# Mutating a minibinder against a hemerythrin-like protein

A tryptophan on a target helix was the landmark of this site, with several binder residues gathered around it. The target was the hemerythrin-like domain-containing protein of a BD1-7 clade bacterium, possibly just one domain of it, and the binder was an 83-residue minibinder. All structures and binding effects here came from computation, not experiment.

Target sequence: MTDMYTQLVEDHVVLTDLLNSLEVVFSHYDENTDFNPDLGLILDTLEYITNYPEAYHHPLEERAFKYLLKRHMGDANIIREIQTQHIALEEETLELTRLFNAVANDCVVPIEELKTRLRHYVDAQRQHISTENINIFPVLAKLEESDWWDIASGLAIENLPCLPDDPCRSAYLDTVQYIREQSEKAYPELAS

Starting binder: MTLEEIQKELKEKFDEGDDYFTVDFKNKKGEEWRIVNQRDEKDPSYWYLFGLSRKGRRIGAAKVPEDELLDAASDAAEEVLNQ

The two are predicted to dock like this:
Amino acid sequence: MTDMYTQLVEDHVVLTDLLNSLEVVFSHYDENTDFNPDLGLILDTLEYITNYPEAYHHPLEERAFKYLLKRHMGDANIIREIQTQHIALEEETLELTRLFNAVANDCVVPIEELKTRLRHYVDAQRQHISTENINIFPVLAKLEESDWWDIASGLAIENLPCLPDDPCRSAYLDTVQYIREQSEKAYPELAS
Amino acid sequence: MTLEEIQKELKEKFDEGDDYFTVDFKNKKGEEWRIVNQRDEKDPSYWYLFGLSRKGRRIGAAKVPEDELLDAASDAAEEVLNQ
């Protein structure tokens, strides 16, 4: 398998782990605790998703999906559905970022609305990742190095820098580690 | 391919008028590389270019005005040849 395919698989593992942490962070409202959600952790997670999955992971996937569709590889209906999900998820990330920034600036939003929106988002992200892992990634795993060469050639230059050996990717992994450490300090059950 | 041959192919493909073109060649070590040239959709007076190896390594990335594209692509190709 090429370095680009391995990166896509690893990106799903990292994002799934962050989604699990996010779920713990917002679920504490159901237990009548004396604690607000940690707005910083939520906002940091949404910022990561904007700056790496949406900026680098989705564009690489989109080029690969166009390549599969052009060559009549995989299930075209599922691939097109996933492309639609990228748009919807990116819109939802933006809307949630605006919502939680408003809360951070003293806008009053019912807690149940916040939890409902985050639950829906986490579930949508998980289902999206699962559908890709089950239905599309096995097809991508069959592509050869020359296929990935053509896929990468079609990327916009701003979408290239986060390849496995690139210093840019290391910086985003440091961001993930920071979010994980802060989440574990706030919610020790995440440590194991 | 020599640098002169690469420069000629870059010019020929640029003159075809497409918003996207590549030139493929091998470096001194026999590794396959490509110079990728893409017109910026948001500002069509500018182009993006980069060298890309078959294994996904990148070199020579730049954003340049259209009248500088061939010189910038030639510089990137020269850098790639010396890899």
């Amino acid at each position: 398998m090429t370095d680009m395919y391995t990166q896509l698989v690893e990106d799903h593992v990292v994002l799934t782990d962050l989604l699990n942490s996010l779920e713990v962070v917002f679920s504490h409202y159901d237990e009548n605790t004396d604690f607000n959600p940690d707005l910083g952790l939520i906002l940091d997670t949404l910022e990561y998703i904007t700056n790496y999955p949406e900026a680098y992971h989705h564009p690489l996937e989109e080029r690969a999906f166009k390549y599969l569709l052009k060559r009549h590889m995989g299930d075209a209906n599922i691939i097109r559905e996933i492309q639609t999900q990228h748009i919807a998820l990116e819109e939802e990330t933006l809307e949630l970022t605006r919502l939680f920034n408003a809360v951070a600036n003293d806008c009053v939003v019912p807690i149940e609305e916040l939890k409902t929106r985050l639950r829906h988002y986490v579930d949508a992200q998980r289902q999206h990742i699962s559908t890709e892992n089950i239905n599309i990634f096995p097809v991508l795993a069959k592509l050869e190095e020359s296929d990935w060469w053509d896929i990468a050639s079609g990327l916009a230059i701003e979408n290239l820098p986060c390849l496995p050996d690139d210093p840019c990717r290391s910086a985003y992994l440091d961001t993930v580690q920071y979010i994980r450490e802060q989440s574990e300090k706030a919610y020790p059950e995440l440590a194991s | 391919m020599t640098l002169e041959e690469i420069q000629k192919e870059l010019k020929e493909k640029f003159d075809e008028g497409d918003d996207y073109f590549t030139v493929d060649f091998k470096n001194k070590k026999g590794e396959e590389w490509r110079i990728v040239n893409q017109r910026d959709e948001k500002d069509p007076s500018y182009w993006y270019l980069f060298g890309l190896s078959r294994k996904g390594r990148r070199i020579g990335a730049a954003k340049v005005p259209e009248d500088e594209l061939l010189d910038a692509a030639s510089d990137a190709a020269e850098e790639v040849l010396n890899q």

The binder laid its strands across the helix bearing target W149, D150 and S153, and across the following stretch, including I157 and L160. A script chose the mutations, and each trial was compared with the best design so far, called the reference.

## 1. R34->K

The binder bearing R34->K was predicted to stick far worse than the reference. On strand 2, the arginine had rested against target W149, formed a salt bridge with D150 and hydrogen-bonded to S153. The variant could not be placed reliably. Lysine keeps the charge, so the missing ingredient was probably arginine's reach or its flat guanidinium group.

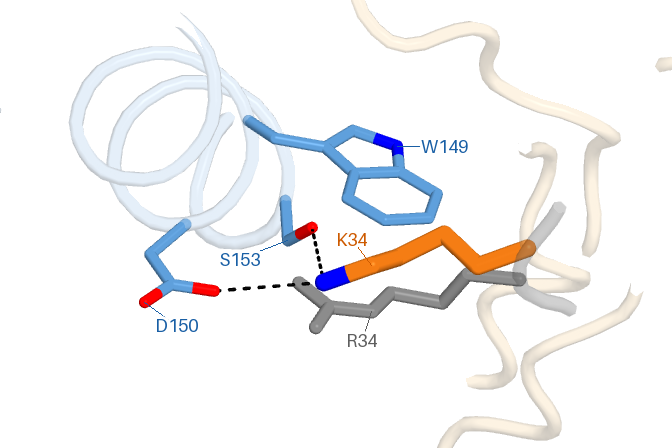
R34->K beside target W149, D150 and S153, with the old side chain gray, the new one orange and target residues blue. Throughout, dashed lines are the polar contacts of just the one model drawn; the description keeps to bonds found in a majority of the models.

## 2. W33->F and R34->K

This pair was classed as strongly lowering predicted affinity. Binder W33, also on strand 2, had only grazed target W149. No dependable binding mode emerged, but R34->K had done that alone, leaving the smaller ring's effect unknown.

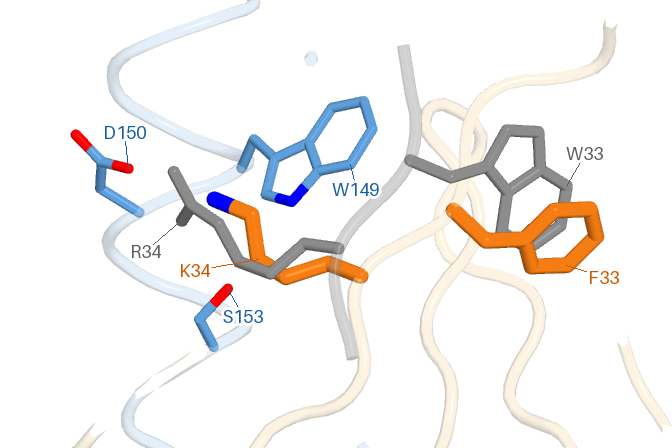
W33->F and R34->K with target W149, D150 and S153.

## 3. V36->A and R58->N

In silico, this variant's affinity declined sharply relative to the reference. Binder V36 on strand 2 had touched target S153, while R58 on strand 4 lay against L160 and paired with D166. The new complex was uncertain. Shortening both side chains plausibly cost packing and a salt bridge, though neither mutation was isolated.

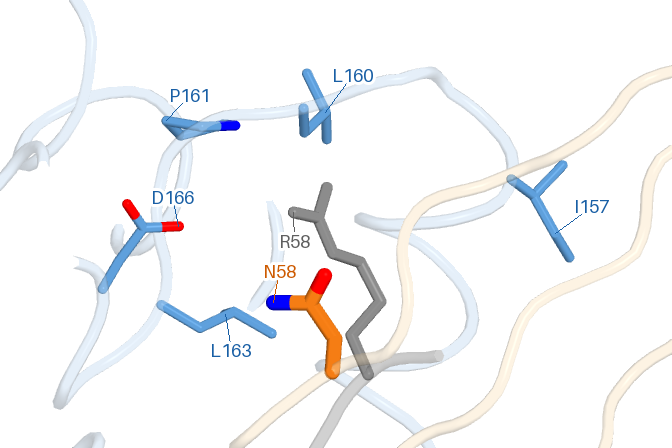
R58->N with target I157, L160, P161, L163 and D166.

## 4. R34->L

Against the reference, R34->L lost heavily on predicted affinity, and no convincing complex formed. Leucine could in principle cover target W149, but it has nothing polar to offer D150 or S153.

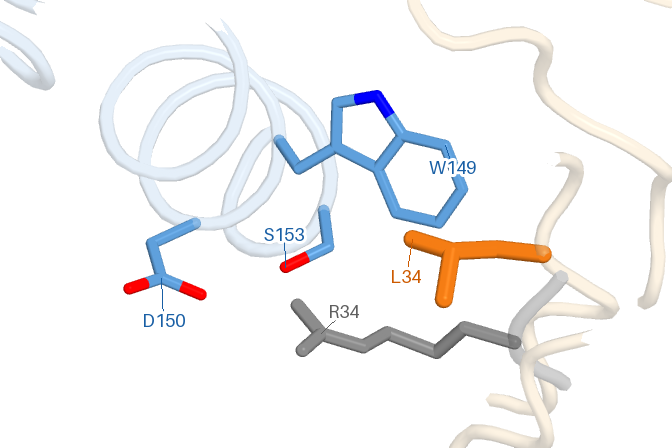
R34->L with target W149, D150 and S153.

## 5. D24->S

D24->S was a probable impairment to computed binding. On binder strand 1, aspartate and serine both merely brushed target W149, so the contacts did not explain the decline.

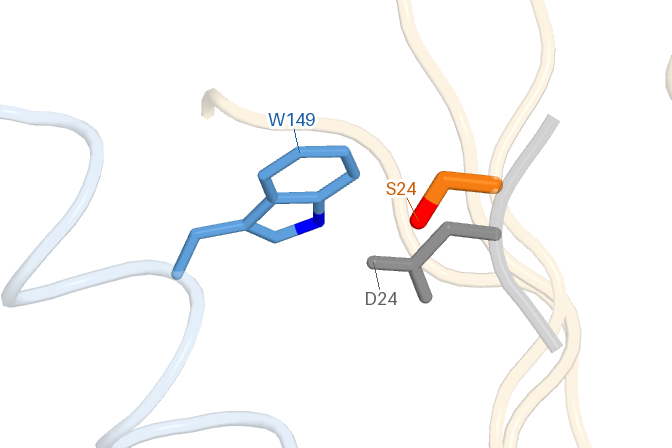
D24->S beside target W149.

## 6. D24->I and R34->N

With D24->I and R34->N, the binder was expected to hold far more weakly than the reference. Its position on the target was unresolved. Asparagine is polar but neutral, and probably too short to span target W149, D150 and S153 as arginine had. Any effect of isoleucine at the fringe of W149 could not be separated.

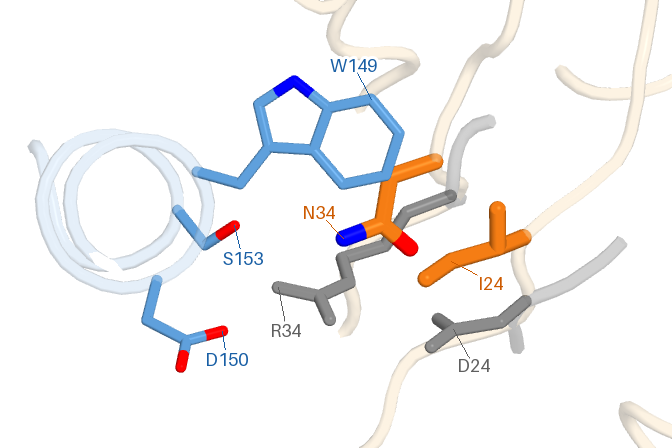
D24->I and R34->N with target W149, D150 and S153.

## 7. Y48->L and L52->F

The prediction marked these strand 3 mutations as strongly affinity-lowering. Binder L48 still met target I157, and F52 still touched W149, A152 and S153. However, position 52 lost its backbone hydrogen bond to W149, and binder Q38 lost its bonds to the backbone of target S153 and L155. The bulkier phenylalanine may have wedged the surfaces apart, although either mutation could have contributed.

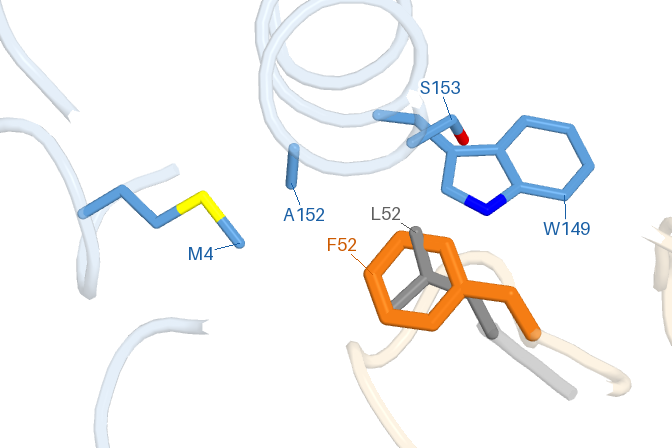
L52->F with target M4, W149, A152 and S153.

## 8. R34->Q

Computed affinity fell steeply with R34->Q, and the binder found no trustworthy placement. Glutamine can donate hydrogen bonds, as arginine had to target S153, but it is shorter and cannot form the salt bridge with D150. Polarity alone seemed insufficient.

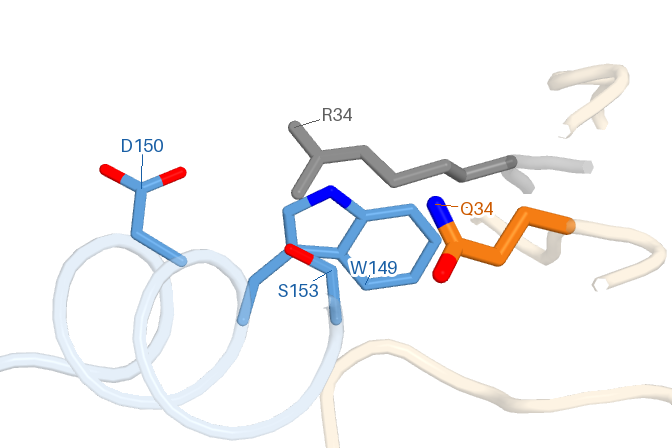
R34->Q with target W149, D150 and S153.

## 9. Q38->E

Q38->E lost to the reference on modelled affinity by a wide margin. From strand 2, glutamine had hydrogen-bonded to the backbone of target S153 and L155, whereas glutamate scarcely reached L155. The two have similar shapes, but glutamate cannot donate to backbone carbonyls, a likely cause. Elsewhere, binder R58 gained a bond to the backbone of target I157, and binder R54 lost its salt bridge with E145.

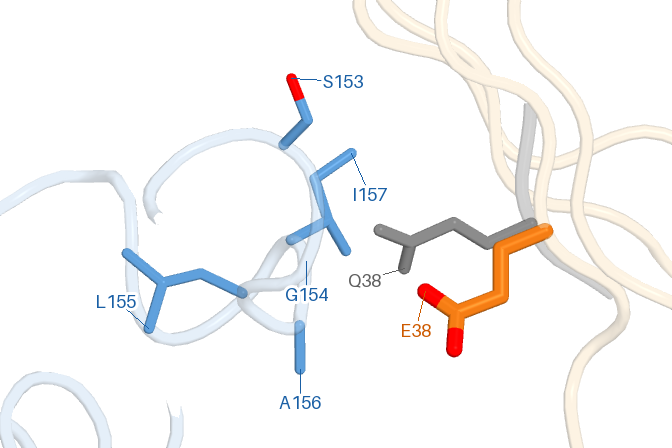
Q38->E with target S153, G154, L155, A156 and I157.

## 10. R34->I

The forecast for R34->I was a probable, severe impairment. Arginine's contacts with target W149, D150 and S153 gave way to an uncertain complex. Like leucine, isoleucine presumably left the polar partners unserved.

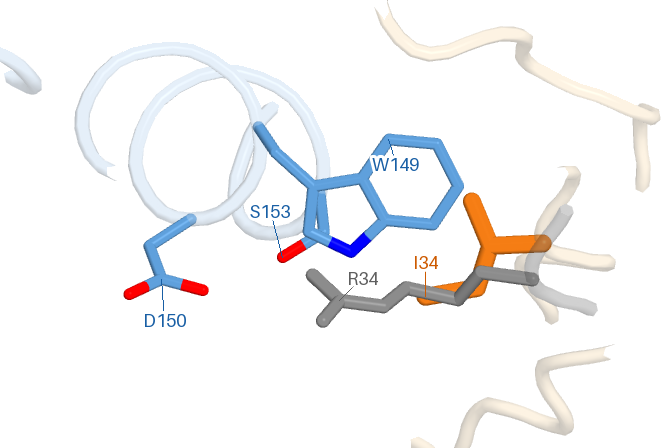
R34->I with target W149, D150 and S153.

## 11. R34->L and R58->M

The binder carrying R34->L and R58->M was modelled as gripping far less well than the reference. It could not be docked with confidence. Both cations that had paired with target D150 and D166 were gone, but R34->L had been very damaging alone, so this said little about methionine.

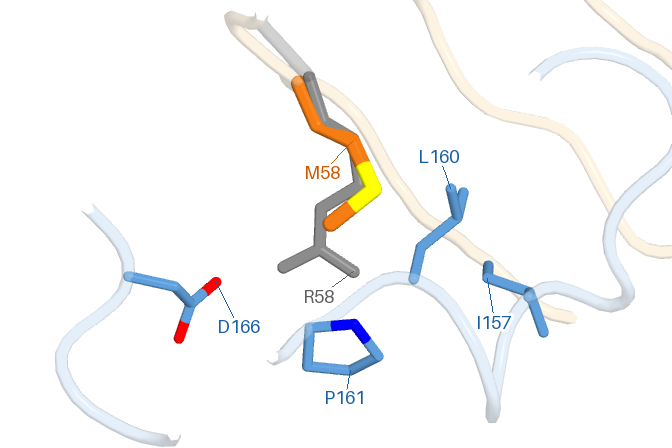
R58->M, laid onto the earlier design's pose, with target I157, L160, P161 and D166.

## 12. S53->T

S53->T was rated affinity-lowering in the prediction. This strand 3 position kept its backbone hydrogen bond to target W149. Threonine adds a methyl group and usually suits strands, and the unchanged contact offered no explanation.

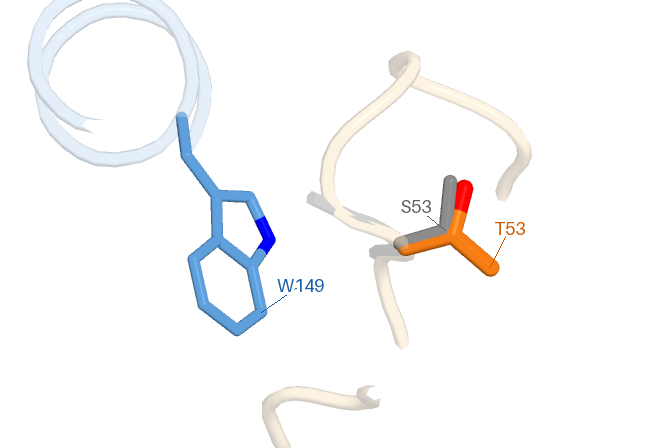
S53->T beside target W149.

## 13. F50->Y and L52->M

In silico, affinity dropped far below the reference with these strand 3 mutations. Binder Y50 kept target L160, left I157 and hydrogen-bonded to the backbone of S153 and L155. Binder Q38 lost its bonds to those same residues, suggesting that the new hydroxyl competed with it.

Binder M52 still touched target W149 and A152 but gave up S153 and the backbone bond to W149. The salt bridge from binder R54 to target E145 also disappeared. Neither mutation could be blamed alone.

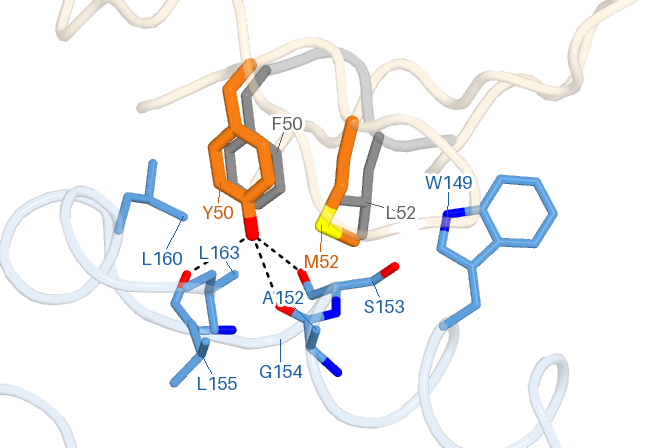
F50->Y and L52->M with target W149, A152, S153, L155 and L160.

## 14. V36->T

Against the reference, V36->T lost on predicted affinity. Threonine, which swaps a methyl for a hydroxyl, still sat against target S153, and binder F50 gained contact there. Binder Q38, however, lost its bond to the S153 backbone. Added polarity may have disturbed that neighboring interaction.

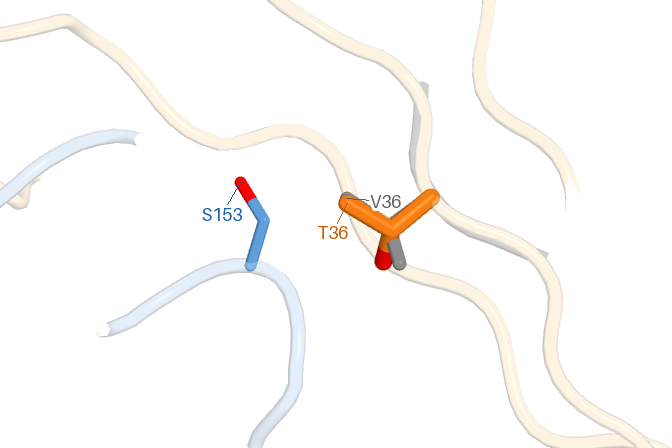
V36->T beside target S153.

## 15. Y48->N

Y48->N was a probable improvement in computed binding, and the variant became the reference. On strand 3, tyrosine and asparagine both rested against target I157, so the contacts did not account for the gain. The aromatic ring appeared dispensable, and a smaller polar group may simply have fitted more easily.

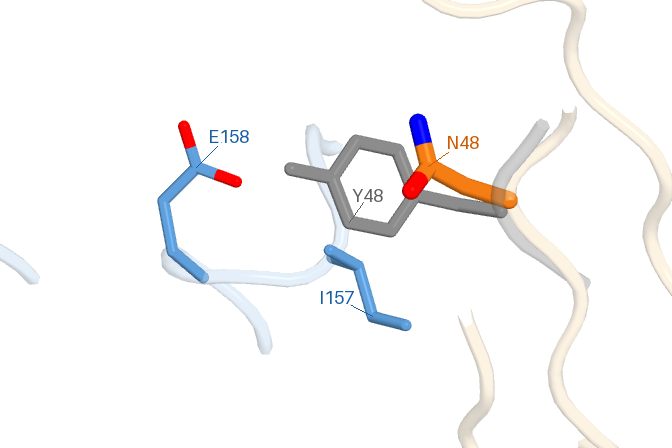
Y48->N with target I157 and E158.

## 16. Q38->N and R54->P

The binder bearing Q38->N and R54->P was predicted to stick better than the reference, and both were carried forward with Y48->N. Binder N38 retained an amide and the bonds to the backbone of target S153 and L155, which glutamate had lost. In a binder loop, P54 stayed against target E145 and W149 but gave up S146 and the E145 salt bridge. Proline may have stiffened the loop, though neither mutation was tested alone.

Elsewhere, binder E41 gained a salt bridge with target R63, and binder N48 reached A156. Against that, binder D40 approached the like-charged target E158, binder Y20 lost a hydrogen bond to the S153 backbone, and binder L52 no longer touched S153.

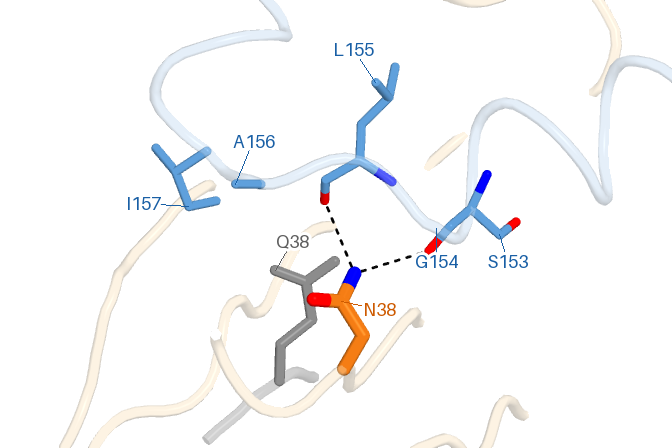
Q38->N with target S153, G154, L155, A156 and I157.

## 17. R58->M

R58->M was classed as lowering predicted affinity and was not kept. Arginine had lain against target L160, bonded to its backbone and paired with D166. Methionine touched L160 and P161, and binder L52 regained target S153, but this packing apparently did not repay the lost polar interactions.

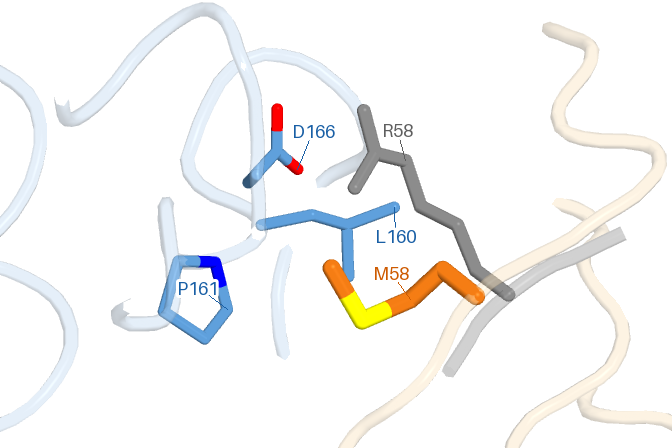
R58->M with target L160, P161 and D166.

## The overall best and what the target wanted

The best design came from trial 16 and carried Q38->N, Y48->N and R54->P. Its predicted binding was far better than the starting design's, and its interface was modelled with confidence.

Final binder: MTLEEIQKELKEKFDEGDDYFTVDFKNKKGEEWRIVNNRDEKDPSYWNLFGLSPKGRRIGAAKVPEDELLDAASDAAEEVLNQ

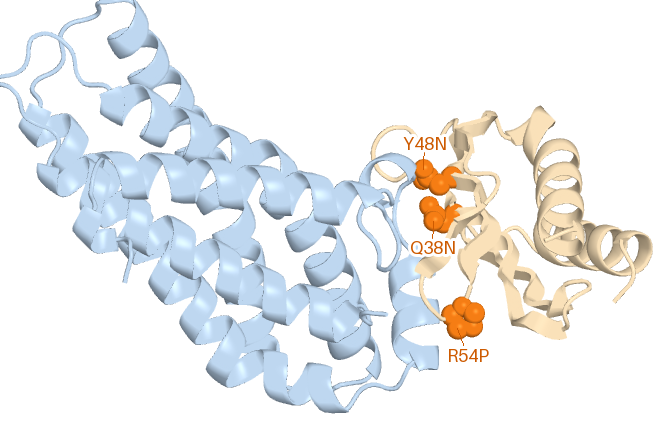
The final complex, with the target pale blue, the binder pale orange and the side chains changed from the start as orange spheres.

The predictions most consistently favored arginine at binder position 34, where one side chain served target W149, D150 and S153. They also favored arginine at 58, for target L160 and D166, and an amide at 38, for the backbone of S153 and L155. Nonpolar V36, F50 and L52 supplied the binder's surrounding packing. Asparagine was preferred to tyrosine at 48, and proline at 54 was favored together with N38. In the final model, binder E41, K55 and K63 added salt bridges to target R63 and K66, E145, and E158 respectively, though none was tested by mutation.

The predictions disfavored every replacement tried for binder R34, even lysine, along with an acid at 38, methionine at 58, threonine at 36 or 53, and serine at 24. Variants with tyrosine at 50 or with phenylalanine or methionine at 52 also fared badly, though only double mutants were tried. A recurring warning sign was the loss of hydrogen bonds between binder position 38 and the target backbone.